Q: The starting design is a 64-residue minibinder: MNLTLEELERLIRSGDYGPEMAFDYRREAMRLLKAAEPGSPRAQRLREVARRFYYAYFQAELRR

Its target is a bacterial enamine/imine deaminase: MSNRKSIYSEAFVHANPVPAACRIGNMVFSGVIYGRDPQTRQVPDDLDGQCALMFAHIKTLIEDAGGTLDNIARLTLLMADRNERETVNRHWIRYFPDPASRPARYAIDAKLSGNIRIQCDFIAVL

Structure prediction before any mutation:
Amino acid sequence: MSNRKSIYSEAFVHANPVPAACRIGNMVFSGVIYGRDPQTRQVPDDLDGQCALMFAHIKTLIEDAGGTLDNIARLTLLMADRNERETVNRHWIRYFPDPASRPARYAIDAKLSGNIRIQCDFIAVL
Amino acid sequence: MNLTLEELERLIRSGDYGPEMAFDYRREAMRLLKAAEPGSPRAQRLREVARRFYYAYFQAELRR
């Protein structure tokens, strides 16, 4: 019996045989999450739209994994330009409104594919 | 929230609901899906309803 459970979410269907997240015990490790429209498969050109969809995917994925946003312990951000963090902060505050109860956050400048300006992954404890 | 599969199907089919409710209705569909027999016709219907509310939710979020 496997201790590891693959989590597939209709919010994000990977092109390769890769689950959206993995649960082992009470921990959840997400794969890469970014602001792709699940119906059209397009990524908005603007960072604000990408953040809107990316955070919506985060919420959907953690709930499909059996948790809530309150279970997210760490969010790692890969950004085309970390200087654009104020746009990310507007969505971040909406999803994590209590300053006493926010995940750890770490941002890295990265070269991203196509028009993707931000992507992330999270670790959650259920 | 305590909706039936039939009520959820009516809501998504009609579109007569506030777009801000799409995620809540998806959550309800997923709750019912967890209780349904895997692979049953009911589970298949619930998965489809959840998918359609998921699309509606993401469309609404893009417009914010």
């Amino acid at each position: 019996m496997s201790n590891r459970k693959s989590i597939y979410s209709e919010a994000f269907v990977h092109a390769n045989p890769v689950p959206a997240a993995c649960r082992i015990g009470n921990m959840v490790f997400s794969g890469v999450i970014y602001g792709r429209d699940p119906q059209t498969r397009q990524v908005p050109d603007d960072l604000d739209g990408q953040c809107a969809l990316m955070f919506a995917h985060i919420k959907t994925l953690i709930e499909d994994a059996g948790g809530t946003l309150d279970n997210i312990a760490r969010l790692t951000l890969l950004m085309a330009d970390r200087n654009e963090r104020e746009t990310v902060n507007r969505h971040w505050i909406r999803y994590f409104p209590d300053p006493a109860s926010r995940p750890a956050r770490y941002a890295i400048d990265a070269k991203l594919s196509g028009n993707i300006r931000i992507q992330c992954d999270f670790i959650a404890v259920l | 929230m305590n909706l039936t599969l039939e009520e959820l199907e009516r809501l998504i089919r009609s579109g007569d609901y506030g777009p801000e409710m799409a995620f809540d209705y998806r959550r309800e569909a997923m709750r019912l899906l967890k209780a349904a027999e895997p692979g049953s016709p009911r589970a298949q219907r619930l998965r489809e309803v959840a998918r359609r509310f998921y699309y509606a939710y993401f469309q609404a979020e893009l417009r914010r």

How does the binder sit?

A: Its third helix runs across the target's helical residues L53, A56 and H57, reaching loops around E10 and P38, and another helix at R94 and Y95. The binder's second helix adds F23, R26 and R27, which face target K59, T60, E63 and D64. Every structure and binding outcome here is a computed prediction, with no measurement behind it.

Q: What does the binder mutation Y57H do in the first round?

A: Binder Y57, in the third helix, rests against target A56. The swap is predicted to be neutral, so the starting design stays. Histidine only grazes A56, which suggests that the tyrosine's contact adds little overall.

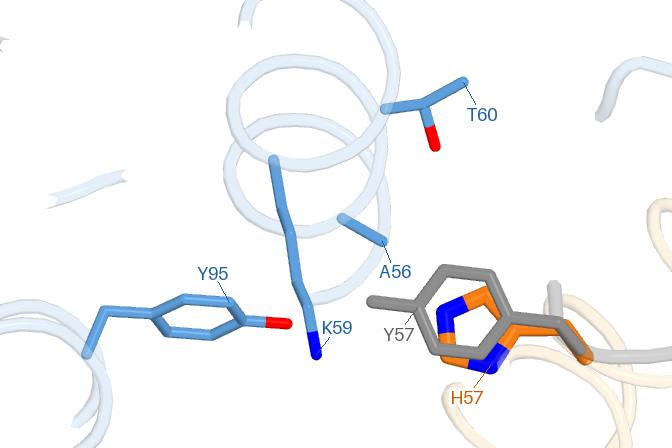
Y57H near target A56, K59, T60 and Y95, with the old side chain gray, the new one orange and target residues blue. Each close-up shows one of several predicted models, with close polar atoms joined by dashes; the text goes by what most predictions agree on, which may be fewer bonds.

Q: And L62H, near that helix's end?

A: Binder L62 packs against target L53. Histidine is predicted to be deleterious and is not kept. The binder has no reliable placement, perhaps because a polar ring suits this hydrophobic spot poorly.

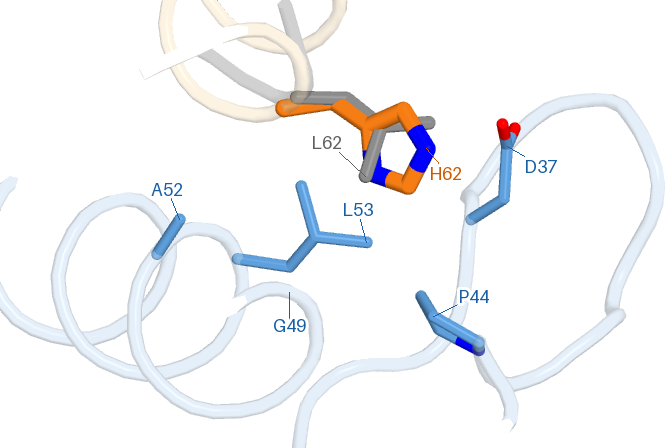
L62H with target G49, A52 and L53.

Q: What about Y57F?

A: This again replaces the tyrosine lying on target A56. It is predicted to be beneficial and gives the best design so far. Phenylalanine keeps that contact, and a wholly nonpolar ring may suit alanine's methyl group better than the more polar tyrosine or histidine.

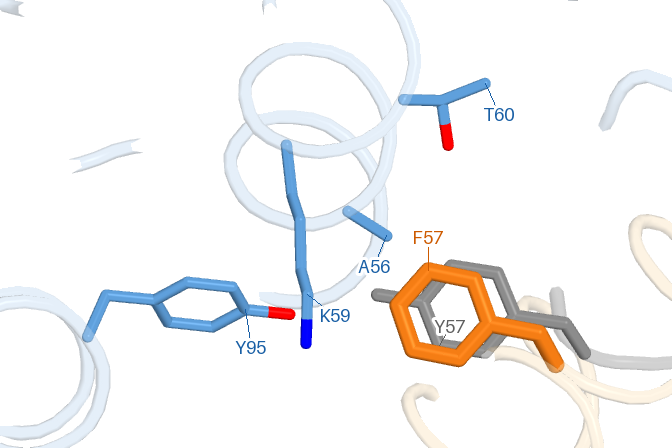
Y57F beside target A56, K59, T60 and Y95.

Q: What happens when E61D and L62R are added together?

A: In the binder's third helix, E61 touches target A56, forms a salt bridge with R94 and hydrogen-bonds to Y95, while L62 meets target G49 and L53. The pair is predicted to be strongly deleterious and is dropped. No dependable bound structure emerges. Either the shorter acid or a charge on a nonpolar patch could be responsible.

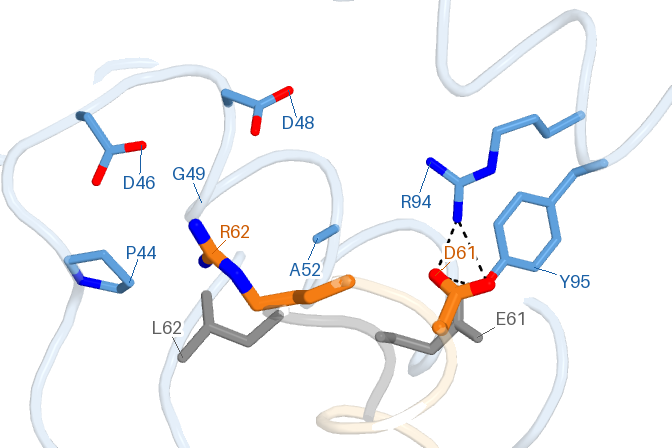
E61D and L62R among target G49, A52, R94 and Y95.

Q: How does R26E fare, in the second helix?

A: Binder R26 makes a salt bridge with target D64. Reversing the charge is predicted to be strongly deleterious, so arginine stays. The binder's position becomes uncertain, probably because attraction to D64 turns into repulsion.

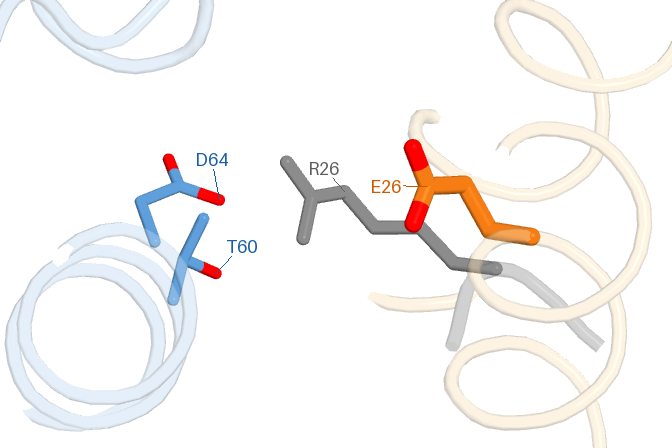
R26E near target T60 and D64.

Q: And the shorter acid, R26D?

A: It replaces the same arginine paired with target D64. This too is predicted to be strongly deleterious and is discarded. Again there is no trustworthy pose, and the similar result with both acids points to charge more than length.

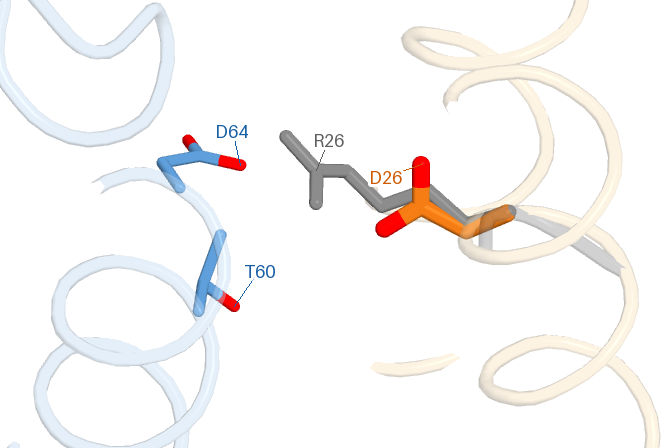
R26D, laid onto the earlier design's pose, with target T60 and D64.

Q: What does E61D do alone?

A: The binder's glutamate reaches target A56, R94 and Y95. Shortening it is predicted to be strongly deleterious, and E61 remains. The complex cannot be placed with confidence. Aspartate keeps the charge but is one methylene shorter, so reach probably matters. This mutation could by itself account for the earlier result with L62R.

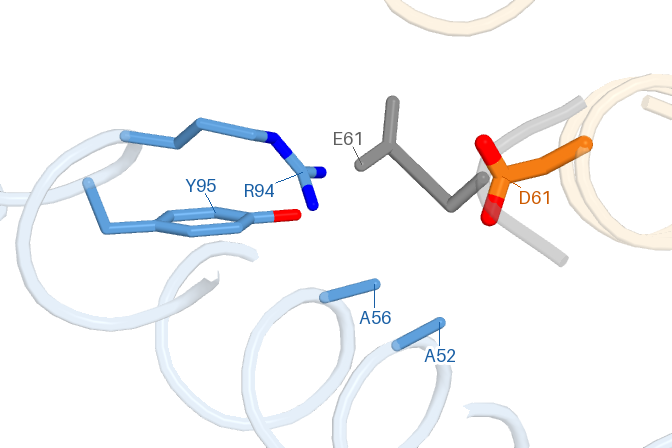
E61D with target A52, A56, R94 and Y95.

Q: How about F57R?

A: Binder F57 lies against target A56. Arginine there is predicted to be strongly deleterious and is not carried forward. No clear binding arrangement results. A long, charged chain plausibly fits badly on a nonpolar spot that accepts phenylalanine, tyrosine and histidine rings.

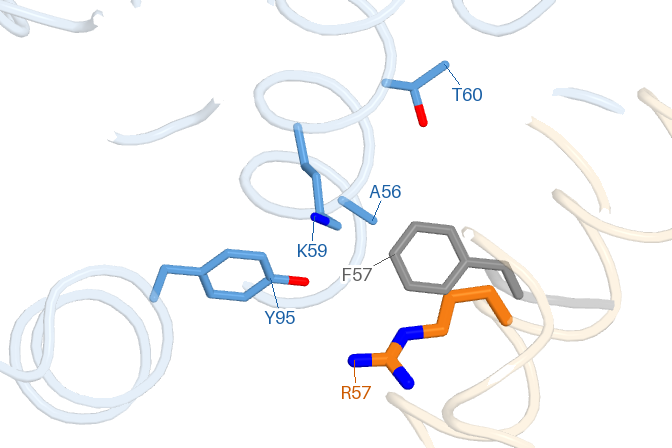
F57R beside target A56, K59, T60 and Y95.

Q: What comes of pairing G39D with Y55N?

A: Binder G39 sits in a loop with no steady target contact, while Y55, in the third helix, leans on target P38 and Q39. The combination is predicted to be neutral, and neither mutation is kept. The new aspartate also has no steady partner, and the asparagine retains only Q39. Elsewhere, binder R26, R51 and Y54 gain polar contacts with target E10, Q39 and H57, respectively, while binder F58 and E61 lose some packing. The gains and losses may cancel.

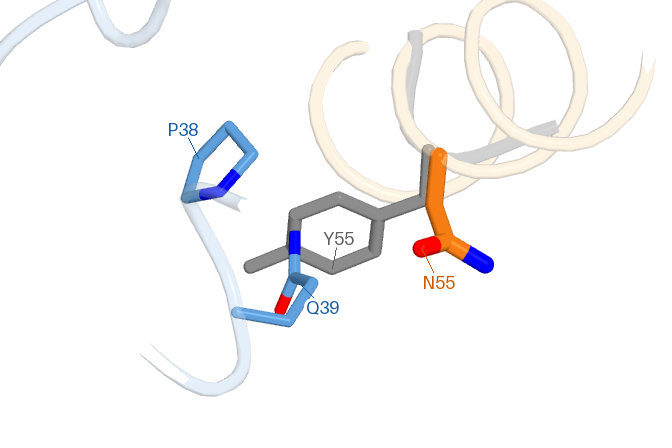
Y55N next to target P38 and Q39.

Q: And Y54N, one position earlier?

A: Binder Y54 packs against target loop residues E10, A11 and P38. The mutation is predicted to be strongly beneficial and joins Y57F in the best design so far. Asparagine only brushes target A11, P38 and T60, but binder R26 and F57 now both settle against T60. Removing a bulky ring may let its neighbors sit better, since asparagine's own light contacts hardly explain the gain.

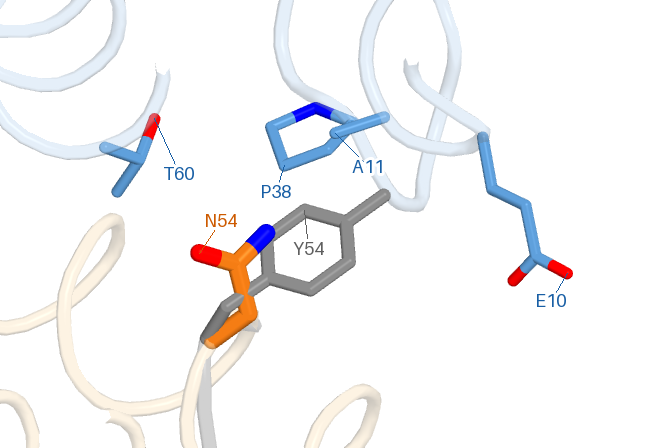
Y54N among target E10, A11, P38 and T60.

Q: What does R26Y do to that design?

A: Binder R26 now touches target T60 as well as pairing with D64. The predicted effect is neutral, so arginine is retained. Tyrosine also rests on T60 and hydrogen-bonds to D64, while binder N54 and Y55 gain hydrogen bonds to target T60 and D37. Unlike the acids, both arginine and tyrosine can donate a hydrogen bond to D64, which may matter more than a positive charge.

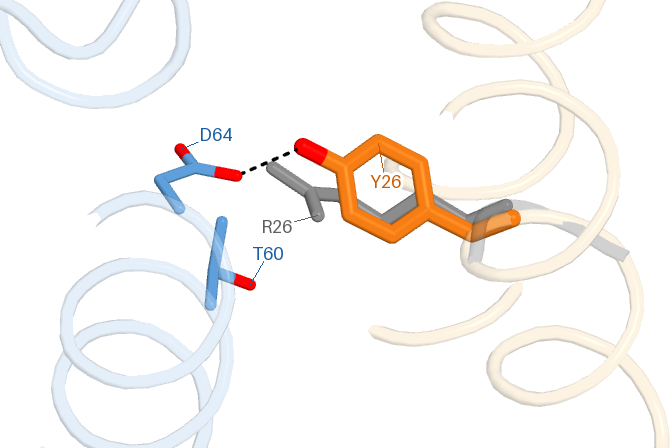
R26Y near target T60 and D64.

Q: What about F23I, in the same helix?

A: Binder F23 spans target K59, T60 and E63. Isoleucine is predicted to be deleterious and is set aside. It reaches only K59, and binder R27 now lies near that like-charged lysine. The broad ring probably covers the nonpolar parts of these side chains better.

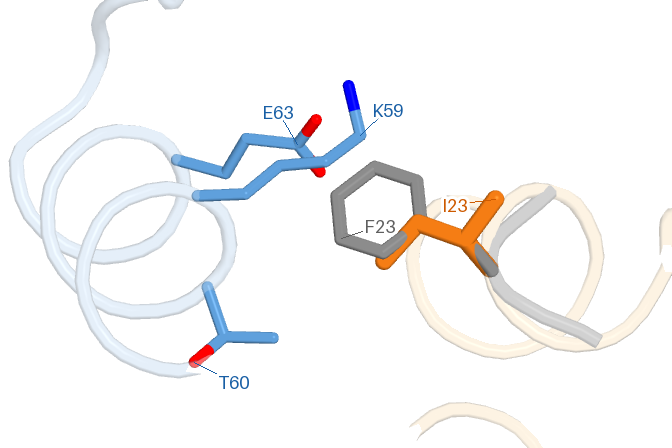
F23I with target K59, T60 and E63.

Q: How does the round with F57M and F58D go?

A: Binder F57 touches target A56 and T60, and its neighbor F58 nestles among target P38, L53, A56, H57 and T60. Together the mutations are predicted to be strongly deleterious, so neither stays. There is no reliable model of the complex. Burying aspartate in a largely hydrophobic patch is a likely cause, though methionine's share cannot be separated.

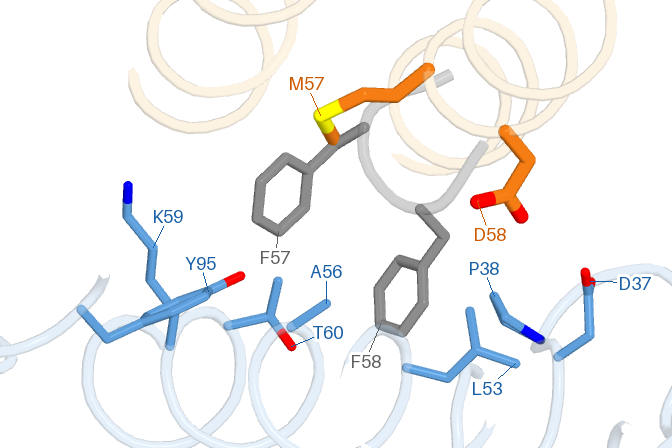
F57M and F58D, laid onto the earlier design's pose, with target P38, L53, A56 and T60.

Q: And G18P with F58L?

A: Binder G18 is a loop residue without a steady target partner, and F58 fills that patch around target L53. This pair is predicted to be beneficial, and both enter the best design so far. Leucine keeps target P38, L53 and H57, while proline makes no steady contact. Binder R26 gains a salt bridge to target E10 as binder R51 loses one, and binder R26 and F57 come off target T60. Leucine may fit more easily, or proline may stiffen the loop, but neither can be credited alone.

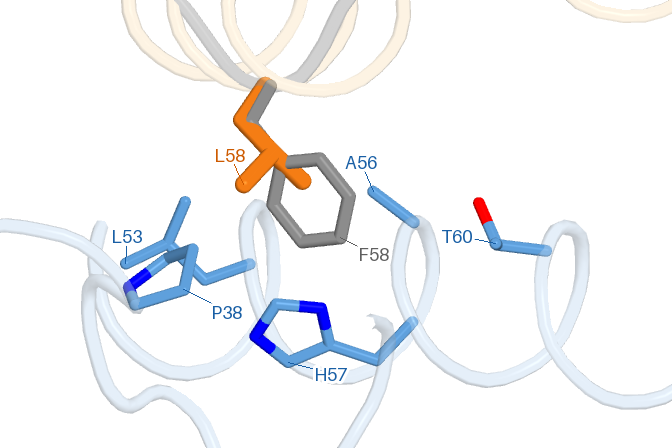
F58L among target P38, L53, A56, H57 and T60.

Q: What happens with E61W?

A: Binder E61 still has its salt bridge to target R94 and hydrogen bond to Y95. Tryptophan is predicted to be strongly deleterious and is rejected. It packs against target A52, R94 and Y95 and even keeps a hydrogen bond to Y95, but the salt bridge is gone. Taken with E61D, this suggests the site needs both negative charge and glutamate's length.

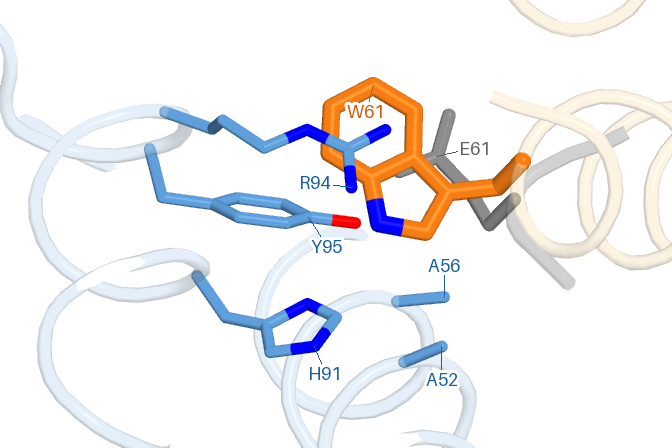
E61W with target A52, R94 and Y95.

Q: What about N54Q?

A: In the best design so far, N54 touches target E10 and T60 and hydrogen-bonds to T60. Lengthening it is predicted to be deleterious, so asparagine stays. Glutamine keeps the T60 interactions and trades target E10 for A11. The contacts do not clearly explain the loss, though both glutamine and tyrosine may be too large here.

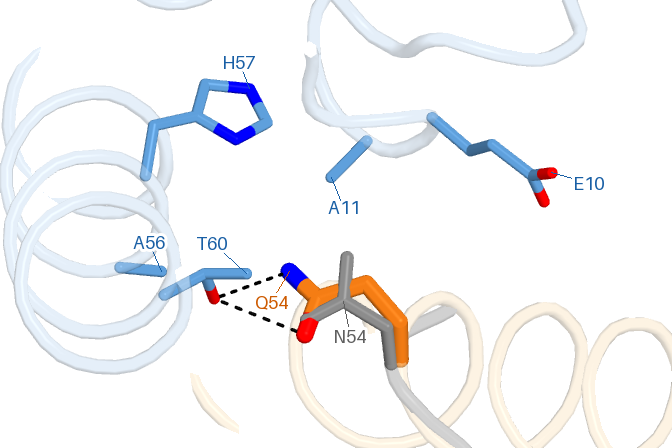
N54Q near target E10, A11 and T60.

Q: How does Y55V fare?

A: Binder Y55 now lies along target D37, P38 and Q39, with a hydrogen bond to D37. Valine is predicted to be deleterious and is not adopted. It touches only Q39, so lost loop coverage may be the cost. Asparagine also kept only Q39 in a neutral round, but that came with G39D, with new contacts elsewhere, and with no D37 bond to lose.

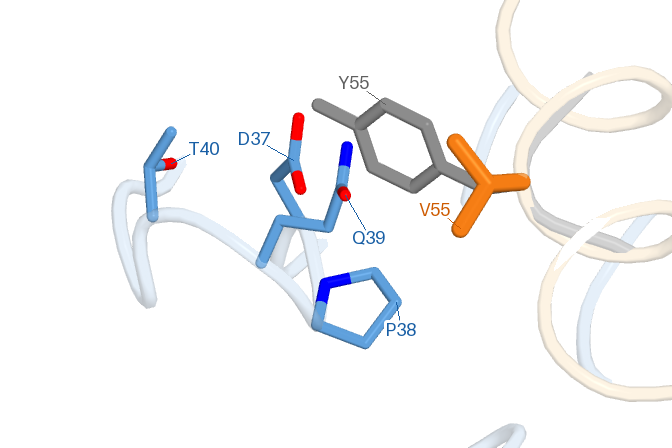
Y55V beside target D37, P38, Q39 and T40.

Q: And Y55S together with F57L?

A: Binder Y55 covers the same target loop, and binder F57 sits on target A56. The double mutation is predicted to be strongly deleterious and is left behind. The binder finds no convincing placement. Removing both rings probably costs too much packing, although their separate effects are unresolved.

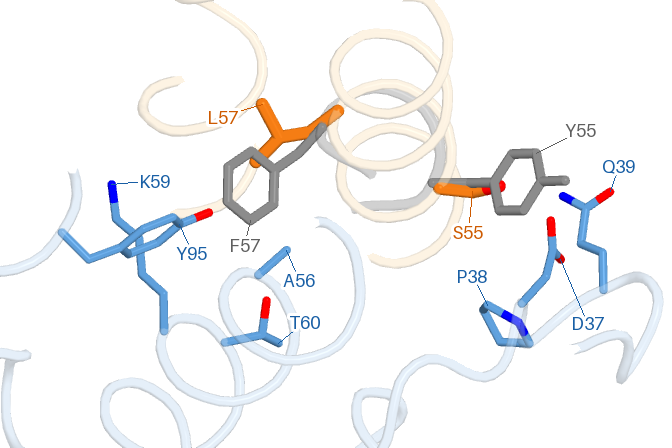
Y55S and F57L, laid onto the earlier design's pose, with target D37, P38, Q39 and A56.

Q: Which design ranks best overall?

A: The one carrying G18P, Y54N, Y57F and F58L, which has a confidently modelled interface and is predicted to bind far better than the start: MNLTLEELERLIRSGDYPPEMAFDYRREAMRLLKAAEPGSPRAQRLREVARRFNYAFLQAELRR

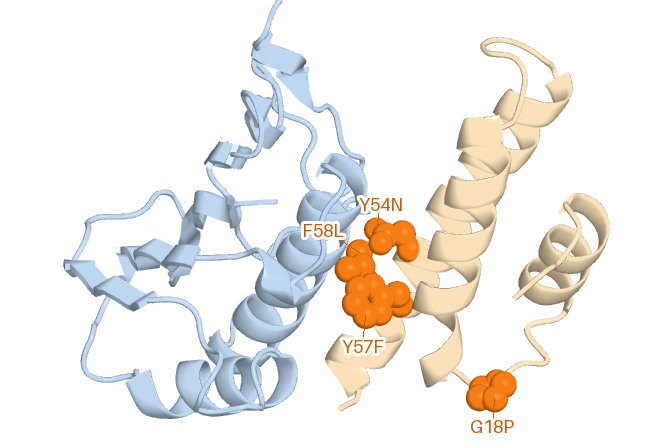
The whole final complex, with the target pale blue, the binder pale orange and the side chains that differ from the start as orange spheres.

Q: What does this target want from a binder?

A: The predictions favor a nonpolar center on the binder's third helix: phenylalanine at 57 against target A56, leucine at 58 against target P38, L53 and H57, and leucine at 62 against target G49 and L53. The support for L58 comes only in combination with proline at binder position 18.

Around that center, they favor well-matched polar groups. Binder position 61 does best with glutamate, reaching target R94 and Y95, position 54 with a compact asparagine by target T60, and position 55 with tyrosine along target D37 to Q39. On the second helix, they favor a broad ring at 23 over target K59, T60 and E63, and a hydrogen-bond donor at 26, arginine or tyrosine, facing target D64.

They disfavor acids at binder position 26, a shorter acid or a bulky uncharged ring at 61, larger side chains at 54, smaller branched ones at 23 or 55, histidine at 62, and charge in the nonpolar center, most clearly at 57.